# Fitting a nanobody to a HEAT repeat surface

How can a binder cover exposed hydrocarbon without stranding the charges around it? That is the problem at this site on a HEAT repeat-containing protein from Achromobacter sp. MFA1 R4, where a largely helical surface mixes leucine, phenylalanine and methionine with arginines and carboxylates. All structures and outcomes here are computed, with no affinity measurements behind them.

Target sequence: MANLYTKSEIERLLGSTDRSVVADALLNLCFNSDDPEWILDKCIQAIKDGGDDEIKGLAITCIGHVARMHKRIDRNRVMPILDRELDNPVLSGRAQDALDDIDQFVE

Starting nanobody: QVQLVESGGGLVQSGDSLRLSCTASGRSISALYLGWYRQAPGKRRELVADITPDGRTNYADSVKGRFTISRDNTKDTVYLQMNSLKPEDTAVYYCNAISAADLGEYWGKGTQVTVSS

Predicted structure:
Amino acid sequence: MANLYTKSEIERLLGSTDRSVVADALLNLCFNSDDPEWILDKCIQAIKDGGDDEIKGLAITCIGHVARMHKRIDRNRVMPILDRELDNPVLSGRAQDALDDIDQFVE
Amino acid sequence: QVQLVESGGGLVQSGDSLRLSCTASGRSISALYLGWYRQAPGKRRELVADITPDGRTNYADSVKGRFTISRDNTKDTVYLQMNSLKPEDTAVYYCNAISAADLGEYWGKGTQVTVSS
């Protein structure tokens, strides 16, 4: 049986203190949702709220994946976030990868 | 670290079938998000298909009904079954994996598929 979570269930899991639960929820929403605007909302929230660079990094990669899967992305929402993370030495590589995805996949 | 090795590419005629394989080492694929991408000369890389750990699949419109992605966790292998091949399917095909465990993304080196008319 496929593991389909509602948006409400995913949002609850994203609030967990268990890093592996949050990471699984991010990947689940990224790959299983057909709502790219909601995916971006959750990824941006994880980047802004996070004190955990590994979770932020995964959320940044998921933004790139939205570009790959949906070929459209709200640049006004994501570009300031990604540009800021280029200045973060831990996350700059992931931020550049997501920017490359947007350039390559978004029409 | 995960290493991905593709195989099964080759030269075939229009209408033929091929099955690509991608074998992972360094980690079990059971928790990996896996995908196939392709890049033809002079074109952008595109997502062909992906498959989640729980078996949900997604396909590019250009391959729906012709290609099937599948996983065999006991062999740490992801497959792309390609039926009714067209010259437009000519590309280097790349295996991709994303891991929630180490938060990494991994790419194979690719395998060439050439479809002659």

Residues are numbered sequentially along each chain, not by an antibody scheme. In the starting model, binder Y33, D50, T52 and I98 surround target F31, while binder R56 hydrogen-bonds to target N32. Binder Y37 and E105 engage target R68, and binder L103 lies against target E54 and L58.

Substitutions always refer to the binder. Each mutant is built on and compared with the baseline, the best design up to that point.

## Y33V/T52N/L103I

Would Y33V/T52N/L103I hurt how this binder sticks to the target? Yes, it is predicted to hurt badly, and the baseline stays.

Originally, Y33 in CDR1 covers target L27 and F31, T52 in CDR2 also touches F31, and L103 in CDR3 meets target E54 and L58. The mutant cannot be placed reliably on the target, so its contacts are unknown and no single substitution can be blamed.

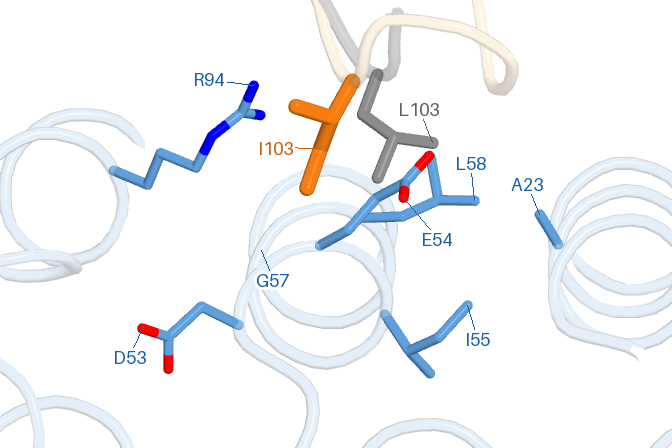
The L103I site near target E54, L58 and R94, with the old side chain gray, the new one orange and target residues blue. Throughout, dashed lines are the polar contacts of just the one model drawn; the text goes by what most predictions agree on, which may be fewer bonds.

## Y33N

If Y33N went into the binder, would the modelled complex be more or less stable? Less stable, so Y33 is retained.

Tyrosine spans target L27 and F31, whereas asparagine reaches only F31. Binder A100 picks up contact with L27, but a small polar amide is probably a poor replacement for an aromatic ring over this hydrophobic patch.

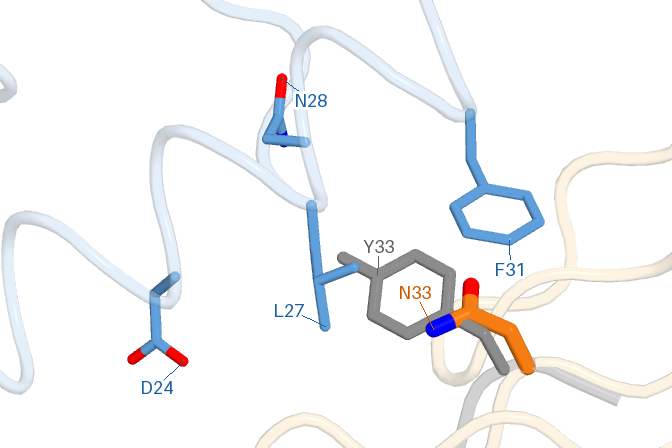
Y33N beside target L27 and F31.

## L103R

True or false: L103R strengthens predicted binding? True, and this mutant becomes the baseline.

Arginine preserves leucine's packing against target E54 and L58 and its backbone hydrogen bond to target R94. It adds a salt bridge with E54, lies along target R19 and hydrogen-bonds to that residue's backbone. Nearby, binder A100 settles against target A23 and D24. These gains apparently outweigh the like charge of R19 and some lost framework contacts.

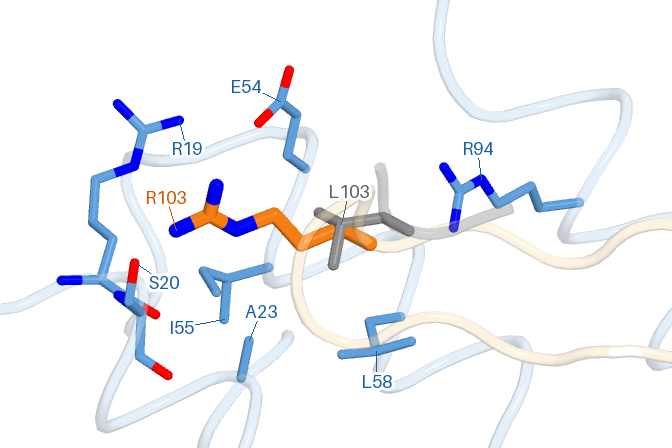
L103R among target R19, E54, L58 and R94.

## R103E

Is R103E expected to be affinity-enhancing or affinity-reducing? It is expected to be reducing, so R103 stays.

Glutamate still rests on target E54 and L58 and keeps the backbone bond to target R94, but the salt bridge and the contacts with target R19 disappear. Placing one carboxylate beside another probably adds to the cost.

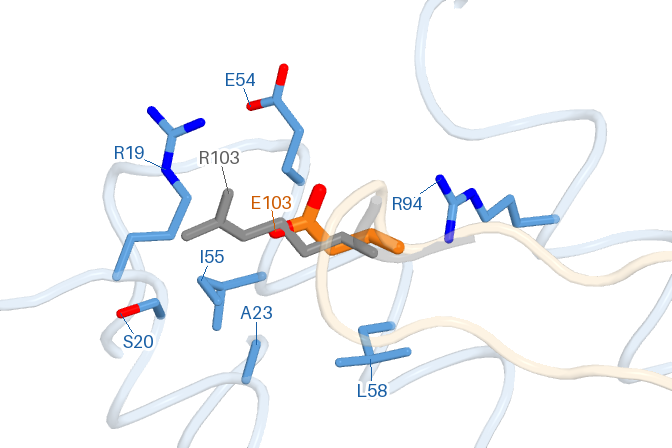
R103E with target R19, E54 and L58.

## T52S

Should T52S be avoided? Yes, predicted binding drops, and the baseline is unchanged.

Threonine at this CDR2 position touches target F31, while serine leaves the ring and only grazes target N32. The two differ by a methyl group, which suggests that even this small piece of hydrocarbon helps enclose F31.

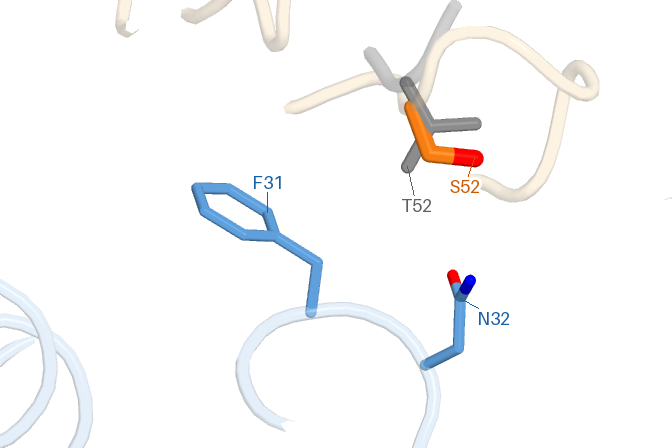
T52S next to target F31 and N32.

## P53R

Does P53R raise, lower or preserve predicted binding? It lowers it sharply, so proline remains.

P53 in CDR2 has no consistent target contact, while arginine forms a salt bridge with target D24. The contacts therefore do not explain the loss. Proline may hold the loop in a useful shape that an exposed ion pair cannot make up for.

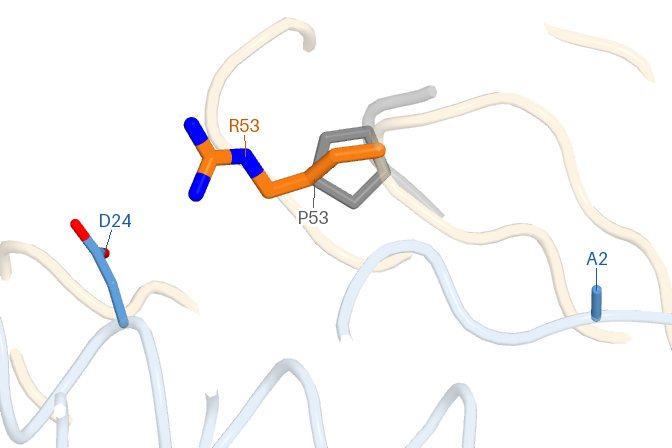
P53R with target A2 and D24.

## G104Q

Would G104Q hurt the binder's hold on the target? No, it is predicted to help, and it joins L103R in the baseline.

Glycine in CDR3 only brushes target L58 and R94, and glutamine only brushes R94. Farther away, binder D54 trades contact with target A2 for packing and a hydrogen bond with target N3. Local contacts offer no clear explanation, though replacing glycine might steady the loop.

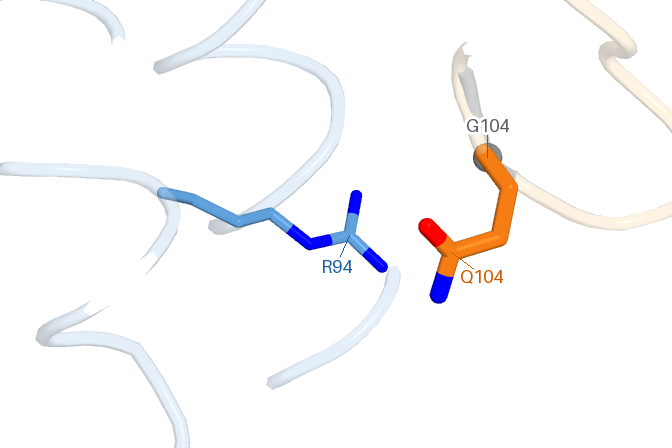
G104Q near target R94.

## P53R with Q104 present

If P53R went into this updated binder, would the modelled complex be more or less stable? Less stable, and P53 is again retained.

Arginine once more pairs with target D24, where proline makes no lasting contact. Binder D54 also slips from target N3 back to A2. With losses in both backgrounds, this salt bridge seems not to be worth giving up the proline.

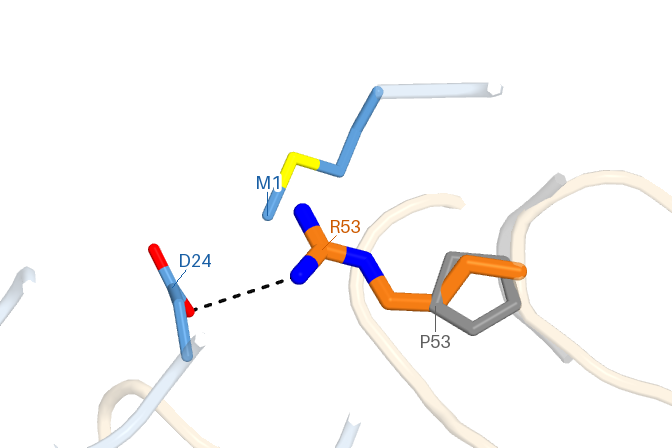
P53R with target M1 and D24.

## T52S/N58M/R103F

True or false: T52S/N58M/R103F strengthens predicted binding? False; it gets weaker, and the baseline stands.

Methionine at CDR2 position 58 packs against target M69, which asparagine scarcely reaches. Phenylalanine at 103 adds contact with target A23 and I55 but gives up the salt bridge to target E54, and S52 again leaves target F31. Since T52S is unfavorable alone, the other substitutions cannot be judged individually.

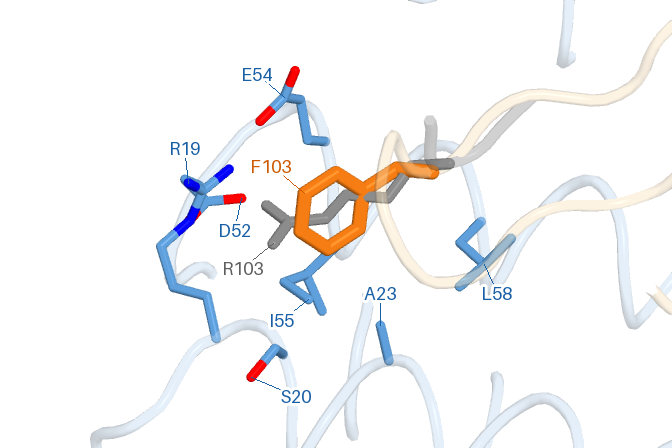
The R103F site among target R19, A23, E54 and I55.

## A100V

Is A100V expected to enhance or reduce affinity? It is expected to reduce it greatly, so A100 stays.

Alanine in CDR3 sits against target A23 and D24. Valine touches A23 and L27 instead, and binder D54 loses its hold on target N3. Although valine finds hydrophobic partners, its branched side chain may be too bulky for a loop this close to the helix.

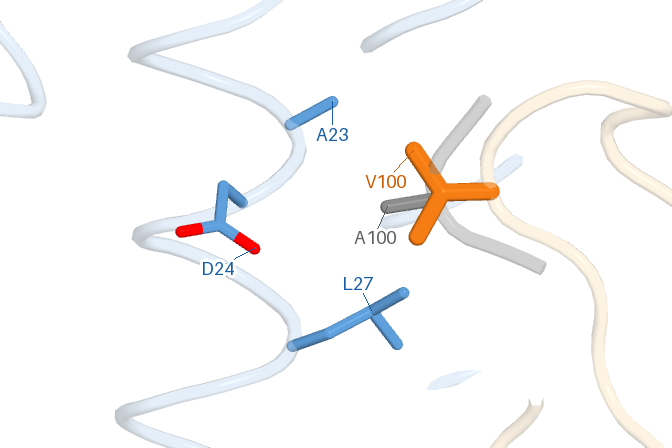
A100V against target A23, D24 and L27.

## D50P/A100G/R103S

Should D50P/A100G/R103S be avoided? No, it boosts predicted binding, and all three substitutions enter the baseline alongside Q104.

In CDR2, proline keeps aspartate's contact with target F31 and adds target M69, plausibly helping by removing a charge from a hydrophobic patch. G100 exchanges alanine's packing on target A23 and D24 for a backbone hydrogen bond to target R19. S103 loses the salt bridge with target E54, but hydrogen-bonds to R19, touches E54 and L58, and keeps the backbone bond to target R94. The credit belongs to the combination.

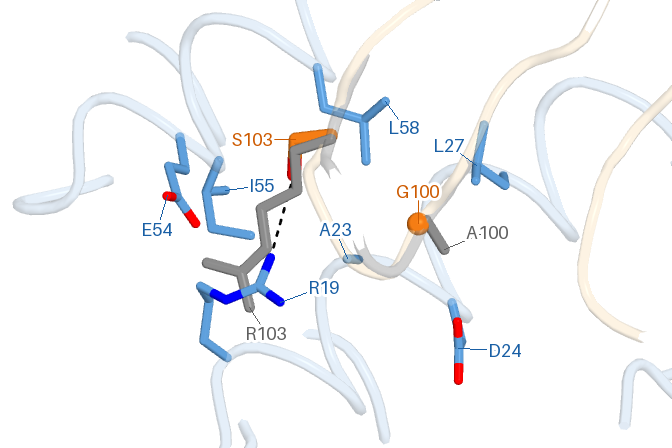
R103S and A100G with target R19, A23, D24, E54 and L58.

## P53A/R56Y/S103V

Does P53A/R56Y/S103V raise, lower or preserve modelled binding? It lowers it substantially, and none of these substitutions is kept.

Tyrosine at CDR2 position 56 rests on target L4, abandoning arginine's hydrogen bond to target N32. Valine at 103 lies against target L58 and R94 but cannot reproduce serine's hydrogen bond to target R19. Like proline, A53 has no steady partner, and binder I98 loses target L27. Lost polar bonds and a looser CDR2 could both contribute.

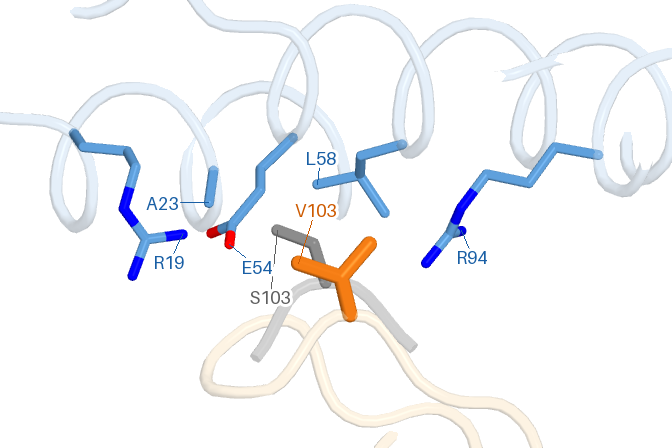
The S103V site near target R19, E54, L58 and R94.

## Y33N/D54G/N58Q

Would Y33N/D54G/N58Q hurt how the binder sticks? Yes, it is predicted to hurt severely, leaving the baseline as it is.

N33 again keeps target F31 but loses L27. In CDR2, position 54 only skims the target's N-terminus before and after, and position 58 only skims target M69. Y33N, already unfavorable alone, probably contributes, although the contacts do not account for the larger drop here.

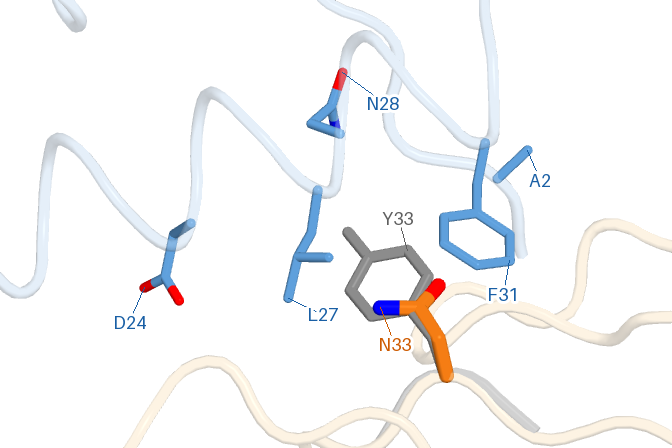
The Y33N site with target D24, L27, N28 and F31.

## S30D

If S30D went into the binder, would the modelled complex be more or less stable? About equally stable, so S30 is left in place.

Neither serine nor aspartate at this CDR1 position contacts the target consistently. The added charge presumably stays in water, with little to gain or lose.

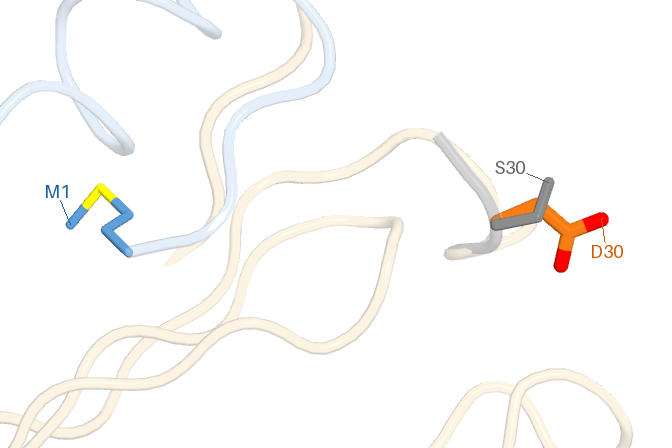
S30D with target M1.

## A101P

True or false: A101P strengthens predicted binding? False; it is essentially unchanged, and A101 stays.

The backbone of A101 in CDR3 hydrogen-bonds to target R19, whereas proline has no persistent contact. Binder S103 also loses target L58, while framework R45 gains a backbone hydrogen bond to target Q104. The changes may offset one another, or the bond from A101 may matter little.

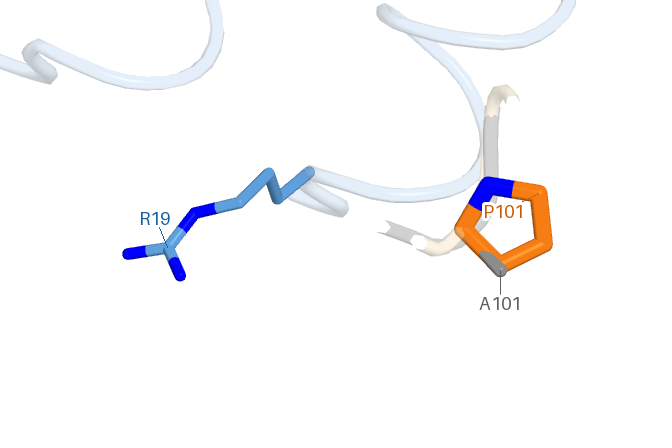
A101P near target R19.

## R56K/G100T/E105L

Is R56K/G100T/E105L expected to enhance or reduce affinity? It is expected to reduce it drastically, and the baseline holds.

In the baseline, binder R56 bonds to target N32, G100 to target R19, and E105 in CDR3 forms a salt bridge with target R68. The mutant has no dependable bound arrangement. Leucine cannot pair with R68, and threonine is branched like the unfavorable V100, but their separate effects are unresolved.

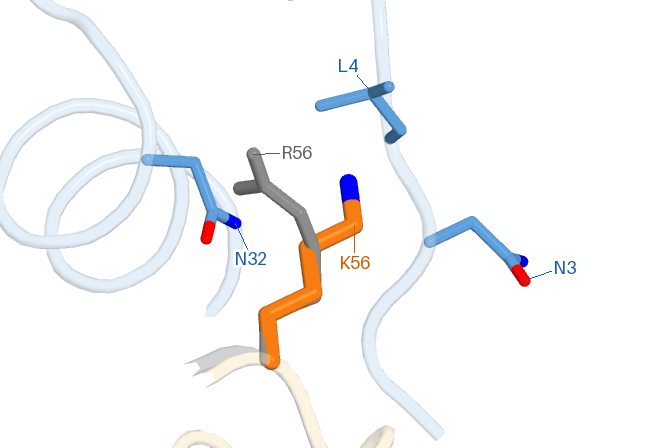
The R56K site near target N3, L4 and N32, with the mutant laid onto the baseline's pose.

## What this target wants

The best design overall is D50P/A100G/L103S/G104Q. It is predicted to bind far better than the starting nanobody, and its interface is modelled with confidence.

Final sequence: QVQLVESGGGLVQSGDSLRLSCTASGRSISALYLGWYRQAPGKRRELVAPITPDGRTNYADSVKGRFTISRDNTKDTVYLQMNSLKPEDTAVYYCNAISGADSQEYWGKGTQVTVSS

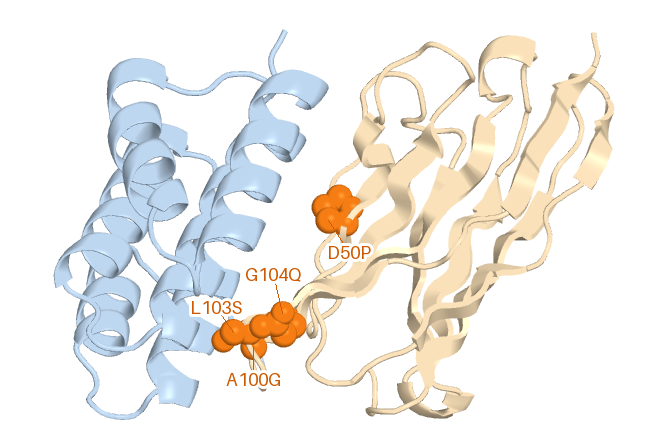
The final complex, with the target pale blue, the binder pale orange and side chains that differ from the start as orange spheres.

The predictions favor close, largely nonpolar cover for target L27, F31 and M69, supplied by binder Y33, P50, T52 and I98. The evidence is most direct for tyrosine at 33 and threonine at 52. Around this patch, the best model pairs binder R56 with target N32, and binder Y37 and E105 with target R68, while framework R44, R45 and L47 extend the packing. These surrounding positions are not tested singly.

In CDR3, the predictions favor a tiny residue at 100, glutamine over glycine at 104, and a hydrogen-bond donor at 103 that fits between target R19 and E54. Arginine serves there, as does serine in combination with P50 and G100. Positions 30 and 101 tolerate the substitutions tried.

They argue against asparagine at 33, serine at 52, branching at 100, glutamate in place of arginine at 103, and trading P53 for arginine, even though that trade creates a salt bridge.